Biochemist: The target is a bacterial S-adenosylmethionine decarboxylase proenzyme, and the binder is a nanobody. What is the site like?

Structural biologist: It is mostly helical, with a tryptophan and small hydrophobic residues bordered by glutamates and arginines. Every structure and binding outcome here is computed, not measured.

Biochemist: The target sequence is MNSLGRHILAEFYECDPAMLNDPAATERAMNEAAEVSGATIVQSVFHMFSPYGVSGVVVVAESHLAVHTWPEYGFAAVDYFTCGEVDVGAAIRWLEERFGAGRVTSREIERGALGVFGQGPGSGERAGVLAGPGNGEETR

The starting nanobody is QVQLQESGGGLVQAGGSLRLSCVASGRTSSTDLMVWFRQAPGKERKFVAAISGDIILYAESVKGRFTISRDNAKNTVHLQMNSLKPEDTAVYYCHSQDFESKQHYWGKGTQVTVSS

A model of the two together, with the target as the first chain:
Amino acid sequence: MNSLGRHILAEFYECDPAMLNDPAATERAMNEAAEVSGATIVQSVFHMFSPYGVSGVVVVAESHLAVHTWPEYGFAAVDYFTCGEVDVGAAIRWLEERFGAGRVTSREIERGALGVFGQGPGSGERAGVLAGPGNGEETR
Amino acid sequence: QVQLQESGGGLVQAGGSLRLSCVASGRTSSTDLMVWFRQAPGKERKFVAAISGDIILYAESVKGRFTISRDNAKNTVHLQMNSLKPEDTAVYYCHSQDFESKQHYWGKGTQVTVSS
């Protein structure tokens, strides 16, 4: 049942359009969310599109956060991929406040669920690809 | 250079109160976020509360009991901790990041011990 990480997909509706069309404010909000979650920021890269929208990535030691905004719809899509013990819920709640969102939804997807399709009686409590020595996974 | 110093920790009985302070020197507009984390022995650091501008967030485990506030004249952030429980026992750290340089700043921590 182990996975390599989890990917939270968050949808922010009814946001402040001016906030979502401000690349500096969006970048700050995303960096702050990563910090609030307890992640270690490595770098961030953000791009403003003409005439509307911001896209960006915050690289963290625990993987990444990414965003794309649609100011014209008051909507932002955020994803948080993490392999570590970070508080993604805190990040999402922080962004709800910063974006001025009226409604937020999210879902979680396991990534690298190596034993999901191979989970059988012989695999015990581990993912199936974590088999014994010499099992074809020599260099990774 | 941002320098952070916590104070106000100590030993208190369950149900009691403590007020932590974090004095920040060298702050600029790019270091507006201030976060309290706590770390119990053998555990990972956990988020407690954060403030940036008018935006405030609390961890669910402390909401309604803890209050974060800022005194900009003194470059100080406070954490008022009421109705303390033994599970609040931890070293409390204040943290900030310079948004532009990505430099991280941590205080040395202040011990809070809540006896039953």
């Amino acid at each position: 049942m182990n996975s390599l990480g989890r990917h939270i997909l968050a949808e922010f509706y009814e946001c402040d359009p001016a906030m979502l069309n401000d690349p500096a404010a969006t970048e700050r909000a995303m960096n702050e969310a990563a910090e609030v979650s307890g992640a270690t920021i490595v770098q961030s890269v953000f791009h403003m599109f003409s005439p509307y929208g911001v896209s960006g990535v915050v690289v963290v030691a625990e993987s990444h956060l990414a965003v794309h905004t649609w100011p014209e719809y008051g909507f932002a899509a955020v994803d948080y991929f993490t392999c570590g013990e970070v508080d993604v819920g805190a990040a999402i709640r922080w962004l709800e406040e910063r974006f001025g969102a009226g409604r937020v939804t999210s879902r979680e997807i396991e990534r690298g669920a190596l034993g999901v399709f191979g989970q059988g009686p012989g695999s015990g409590e581990r993912a199936g690809v974590l088999a014994g020595p010499g099992n074809g996974e020599e260099t990774r | 250079q941002v320098q952070l110093q916590e104070s106000g920790g100590g030993l208190v009985q369950a149900g009691g109160s403590l007020r932590l302070s974090c004095v920040a020197s060298g702050r600029t507009s790019s270091t507006d976020l201030m976060v309290w984390f706590r770390q119990a022995p053998g555990k990972e650091r956990k988020f407690v509360a954060a403030i940036s501008g008018d935006i405030i967030l609390y961890a669910e485990s402390v909401k309604g009991r803890f209050t974060i506030s800022r005194d900009n004249a003194k470059n100080t952030v406070h954490l008022q901790m009421n109705s303390l429980k033994p599970e609040d026992t931890a070293v409390y750290y204040c943290h900030s990041q310079d948004f532009e340089s990505k430099q991280h700043y941590w205080g040395k921590g202040t011990q809070v011990t809540v006896s039953s």

Numbering runs sequentially along each chain, without an antibody scheme. What comes of changing the binder's serine 52 to alanine and aspartate 98 to methionine?

Structural biologist: Ser52, in CDR2, rests against target Trp94 and hydrogen-bonds to Glu32 and Arg98; Asp98, in CDR3, has no lasting contact. The mutant outperforms the start in silico and becomes the incumbent, the design that further changes build on. Ala52 keeps only Trp94, while binder Glu100 gains a salt bridge to target Arg28. A methyl group may suit the tryptophan, but neither change is isolated.

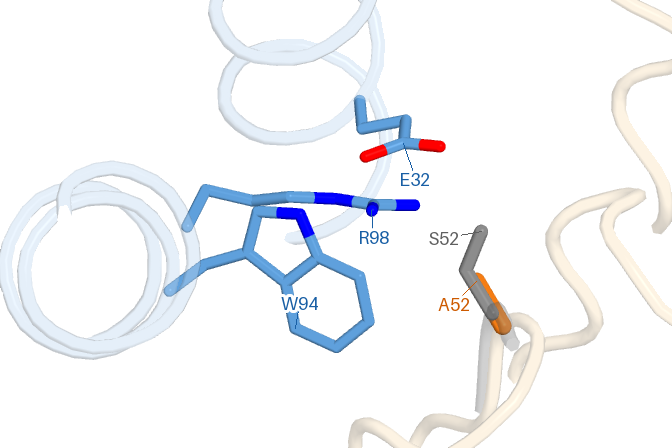
Serine 52 to alanine near target Glu32, Trp94 and Arg98, with the old side chain gray, the new orange and target residues blue. Here and below, any dashes link polar atoms that lie close in one sampled model; the text goes by what most predictions agree on, which may be fewer bonds.

Biochemist: What about leucine 33 to aspartate, valine 35 to aspartate and alanine 50 to serine?

Structural biologist: In CDR1, Leu33 contacts target Glu32, Glu35, Val36 and Trp94, and Val35 grazes Val36. Ala50, in CDR2, meets Trp94. The calculation strongly disfavors this mutant and finds no reliable binding arrangement. Burying carboxylates beside hydrophobic and acidic residues is probably costly.

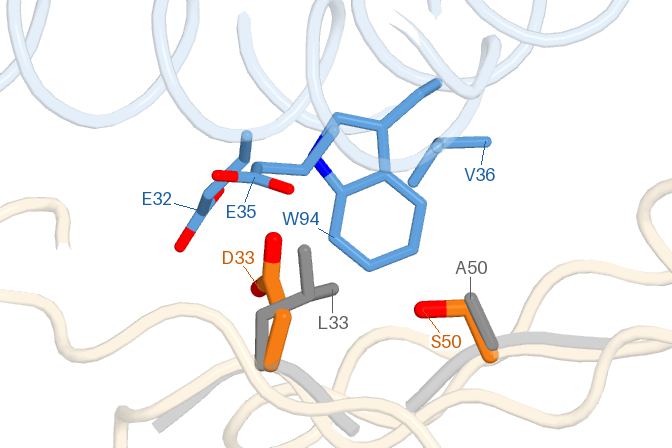
Leucine 33 to aspartate and alanine 50 to serine, with target Glu32, Glu35, Val36 and Trp94.

Biochemist: And leucine 57 to threonine with phenylalanine 99 to leucine?

Structural biologist: Leu57, in CDR2, covers target Ala90, Arg93 and Trp94; Phe99, in CDR3, lies against target Glu27, Arg28 and Asn31. The predicted effect is strongly negative. Thr57 loses Ala90 and Leu99 loses Glu27, although binder Thr31 gains a backbone hydrogen bond to Arg28. The smaller side chains may cover their patches less completely.

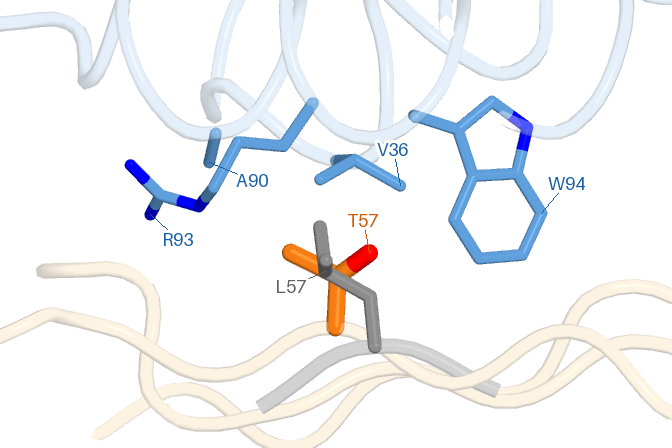
Leucine 57 to threonine, with target Ala90, Arg93 and Trp94.

Biochemist: How do isoleucine 56 to threonine and glutamine 97 to tyrosine fare?

Structural biologist: Ile56, in CDR2, has no stable partner, and Gln97, in CDR3, leans on target Glu35. The calculation favors this mutant, making it the incumbent. Thr56 brushes target Trp94. Tyr97 keeps Glu35 and both touches and hydrogen-bonds to target Asn31, which binder Phe99 gives up. The ring's reach plausibly helps, though Thr56 could contribute.

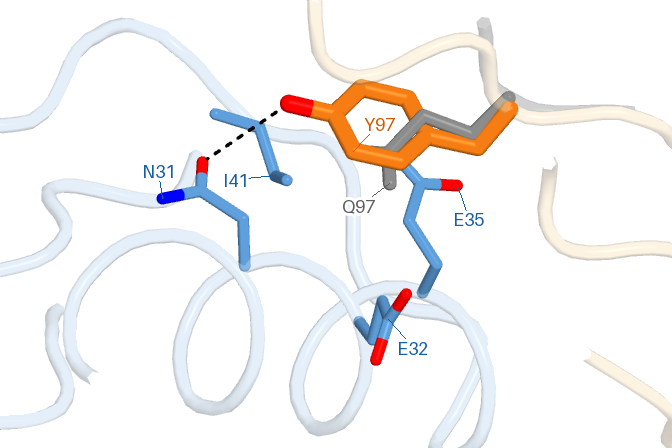
Glutamine 97 to tyrosine, with target Asn31 and Glu35.

Biochemist: What of alanine 52 to serine, tyrosine 97 to glutamine and histidine 104 to glutamine?

Structural biologist: Ala52 touches target Trp94, and Tyr97 engages Asn31 and Glu35. His104, in CDR3, hydrogen-bonds to target Glu35 and contacts Ile41. This mutant underperforms in silico. Ser52 hydrogen-bonds to target Glu32, both glutamines bond to Glu35, and binder Phe99 regains Asn31, but position 97 loses Asn31 and position 104 loses Ile41. Those polar bonds apparently do not repay what is lost.

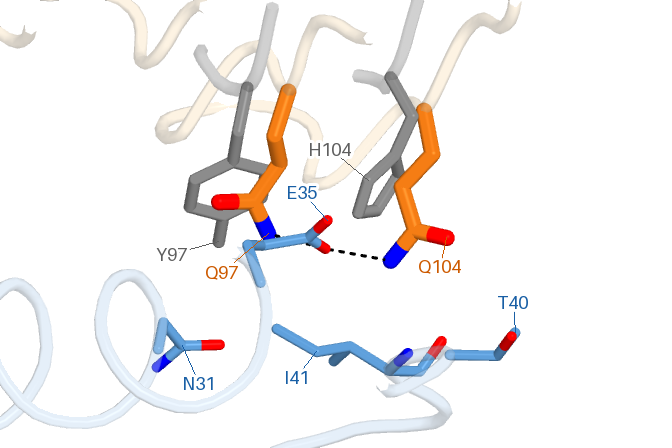
Tyrosine 97 to glutamine and histidine 104 to glutamine, with target Asn31, Glu35 and Ile41.

Biochemist: And isoleucine 55 to valine with leucine 57 to tryptophan?

Structural biologist: Ile55, in CDR2, contacts target Trp94, Glu97 and Arg98, while Leu57 covers Ala90, Arg93 and Trp94. The pair is predicted to weaken binding greatly, and no dependable complex emerges. Tryptophan may be too bulky at 57, though the valine's part is unknown.

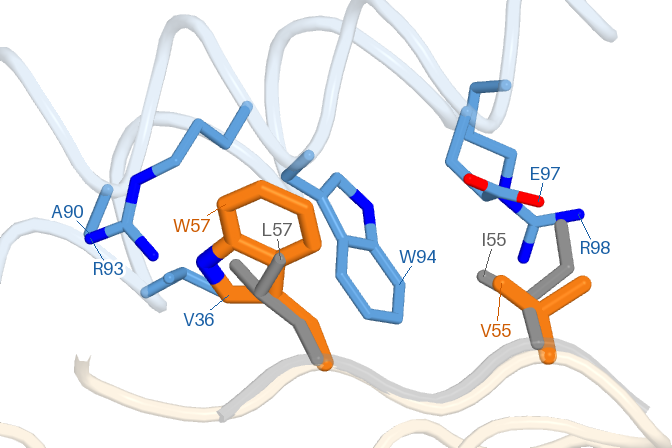
Isoleucine 55 to valine and leucine 57 to tryptophan, with target Ala90, Arg93, Trp94 and Glu97.

Biochemist: What about threonine 31 to leucine and glutamine 103 to glutamate?

Structural biologist: Thr31, in CDR1, skims target Arg28, Glu32 and Arg98; Gln103, in CDR3, makes no persistent contact. The predicted effect is about neutral, so the incumbent stays. Leu31 grazes Arg28 and Glu32, and Glu103 remains unengaged, suggesting both positions are peripheral.

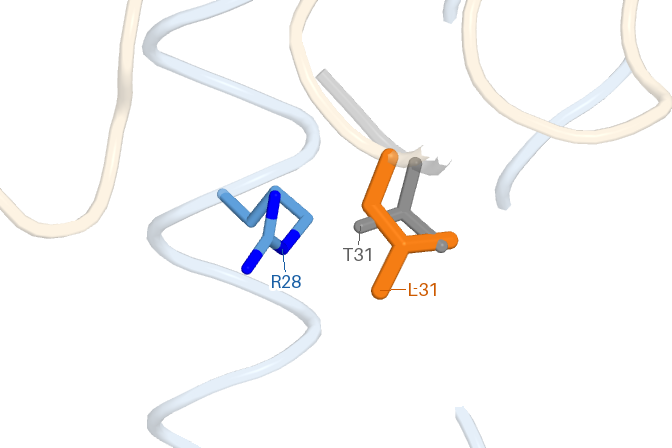
Threonine 31 to leucine, with target Arg28.

Biochemist: How about tyrosine 97 to glutamate and phenylalanine 99 to serine?

Structural biologist: Tyr97 meets target Asn31 and Glu35, and Phe99 meets Glu27 and Arg28. By the model, this mutant is less likely to bind than the incumbent. Glu97 puts a negative charge beside target Glu35, Ser99 has no steady partner, and binder Glu100 loses its salt bridge. Repulsion and lost aromatic surface could both matter.

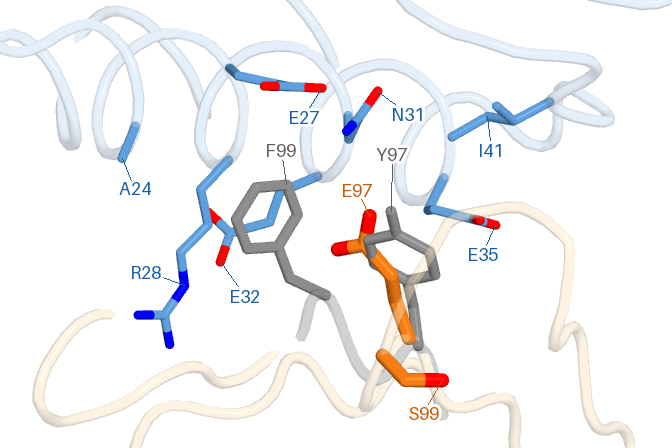
Tyrosine 97 to glutamate and phenylalanine 99 to serine, with target Glu27, Arg28, Asn31 and Glu35.

Biochemist: And alanine 52 to tyrosine, phenylalanine 99 to tyrosine and lysine 102 to threonine?

Structural biologist: Ala52 sits on target Trp94 and Phe99 on Glu27 and Arg28, while Lys102, in CDR3, forms a salt bridge with Glu27. The mutant underperforms by far in silico and cannot be placed with confidence. Crowding at 52 and loss of the charge pair are plausible causes.

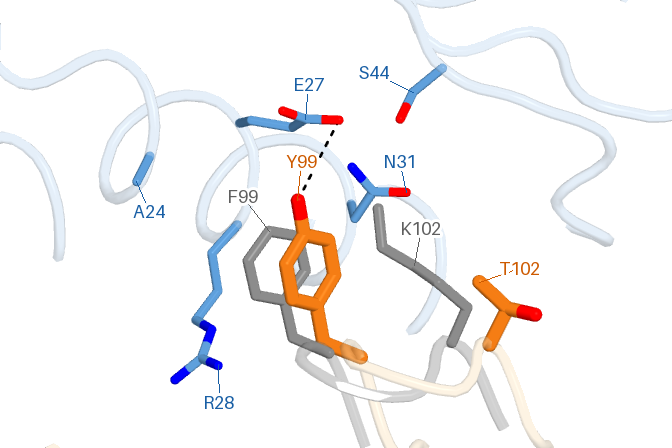
Phenylalanine 99 to tyrosine and lysine 102 to threonine, with target Glu27 and Arg28.

Biochemist: What follows from threonine 31 to isoleucine, leucine 33 to aspartate and alanine 52 to valine?

Structural biologist: Thr31 skims target Arg28, Glu32 and Arg98. Leu33 and Ala52 share target Trp94, with Leu33 also reaching Glu32, Glu35 and Val36. The predicted effect is sharply negative, with no trustworthy complex. Aspartate at 33 is again suspect, though it never appears alone.

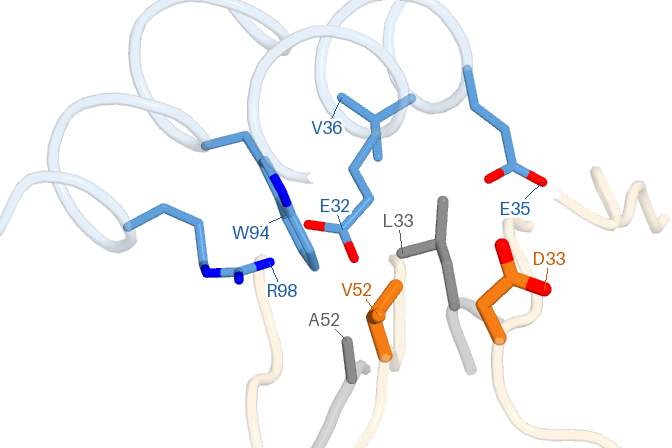
Leucine 33 to aspartate and alanine 52 to valine, with target Glu32, Val36 and Trp94.

Biochemist: And alanine 50 to arginine with phenylalanine 99 to threonine?

Structural biologist: Ala50 touches target Trp94; Phe99 touches Glu27 and Arg28. The model makes this mutant much less likely to bind and leaves its placement uncertain. Arginine may not fit beside the tryptophan, and threonine offers less surface than a ring.

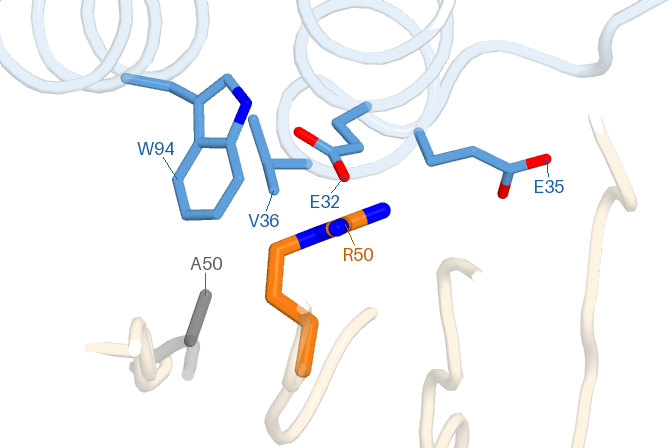
Alanine 50 to arginine, with target Val36 and Trp94.

Biochemist: What about leucine 33 to tyrosine, isoleucine 55 to arginine and leucine 57 to tyrosine?

Structural biologist: All three original residues press against target Trp94 and its neighbors. The calculation heavily disfavors the mutant, giving no credible arrangement. Three larger side chains probably overfill that region.

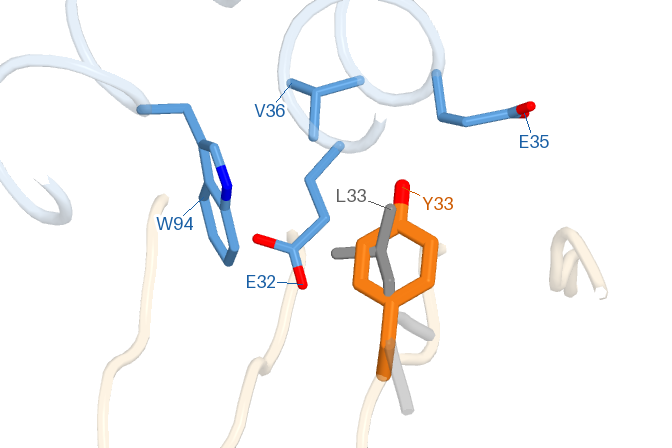
Leucine 33 to tyrosine, with target Glu32, Glu35, Val36 and Trp94.

Biochemist: How do alanine 50 to phenylalanine and phenylalanine 99 to glutamine fare?

Structural biologist: Ala50 again starts against target Trp94, and Phe99 against Glu27 and Arg28. These changes are predicted to weaken binding severely, and no reliable complex results. Position 50 may lack room even for hydrophobic bulk, but removing Phe99 confounds that reading.

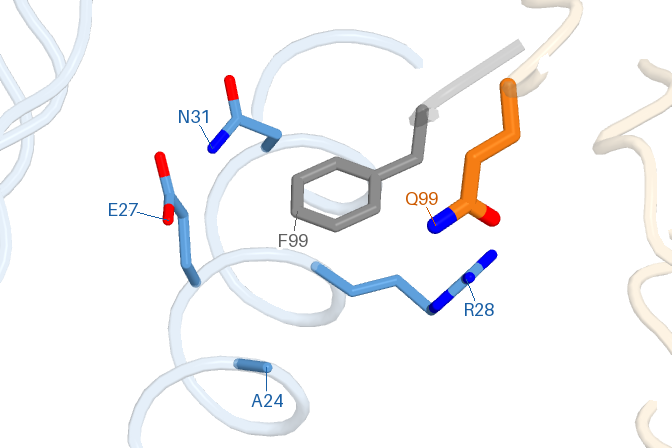
Phenylalanine 99 to glutamine, with target Glu27 and Arg28.

Biochemist: And isoleucine 55 to serine, glutamine 103 to glutamate and histidine 104 to proline?

Structural biologist: Ile55 contacts target Trp94, Glu97 and Arg98, Gln103 has no regular partner, and His104 engages target Glu35 and Ile41. The mutant outperforms the incumbent in silico and replaces it. Ser55 retains Trp94 and hydrogen-bonds to Glu97 and Arg98. Glu103 stays unengaged, and Pro104 only brushes Glu35. Binder Tyr97 gains Ile41, while binder Leu33 loses Glu35. The new bonds or a resettled CDR3 could be responsible.

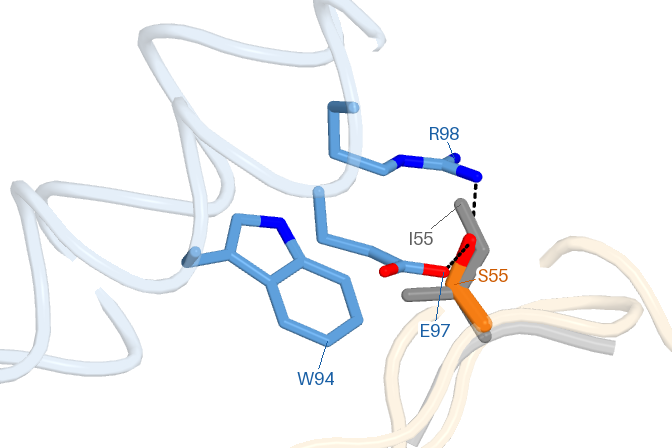
Isoleucine 55 to serine, with target Trp94, Glu97 and Arg98.

Biochemist: What of threonine 31 to alanine and serine 55 to leucine?

Structural biologist: Thr31 grazes target Arg28 and Glu32; Ser55 touches Trp94 and bonds to Glu97 and Arg98. Predicted binding is essentially unchanged, so the incumbent stays. Ala31 grazes the same pair, and Leu55 contacts all three partners without hydrogen bonds. Those bonds therefore seem dispensable, perhaps replaced by nonpolar contact.

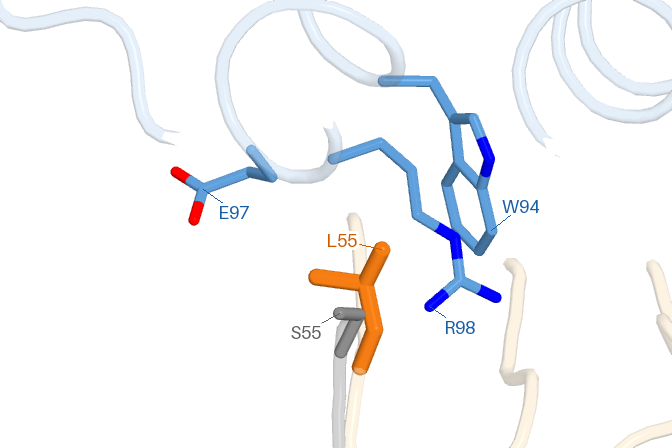
Serine 55 to leucine, with target Trp94, Glu97 and Arg98.

Biochemist: Which design is best overall?

Structural biologist: The incumbent, carrying Ala52, Ser55, Thr56, Tyr97, Met98, Glu103 and Pro104. It far outperforms the start in silico, with a confidently predicted interface. Its sequence is QVQLQESGGGLVQAGGSLRLSCVASGRTSSTDLMVWFRQAPGKERKFVAAIAGDSTLYAESVKGRFTISRDNAKNTVHLQMNSLKPEDTAVYYCHSYMFESKEPYWGKGTQVTVSS

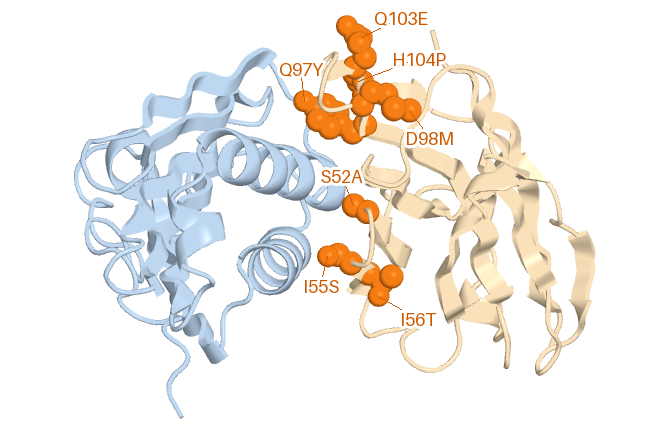
The whole final complex, with the target pale blue, the binder pale orange and side chains that differ from the start as orange spheres.

Biochemist: So what does this target want from a binder?

Structural biologist: The predictions favor a close fit around target Trp94: binder leucines at 33 and 57, alanines at 50 and 52, and serine or leucine at 55. Framework Phe37 and Phe47 extend that surface over target Gly38, Val36 and Ala90, and binder Glu60 pairs with target Arg93.

In CDR3, they favor aromatic Tyr97 across target Asn31, Glu35 and Ile41, and Phe99 against target Glu27 and Arg28. Binder Glu100 and Lys102 supply opposite charges for Arg28 and Glu27, while binder His95 hydrogen-bonds to Glu35. Binder position 31 appears tolerant.

The designs they disfavor put acids at binder positions 33 or 97, add bulk at 50 or 52, or replace Leu57 or Phe99. Since those changes come in combinations, each individual preference remains an inference.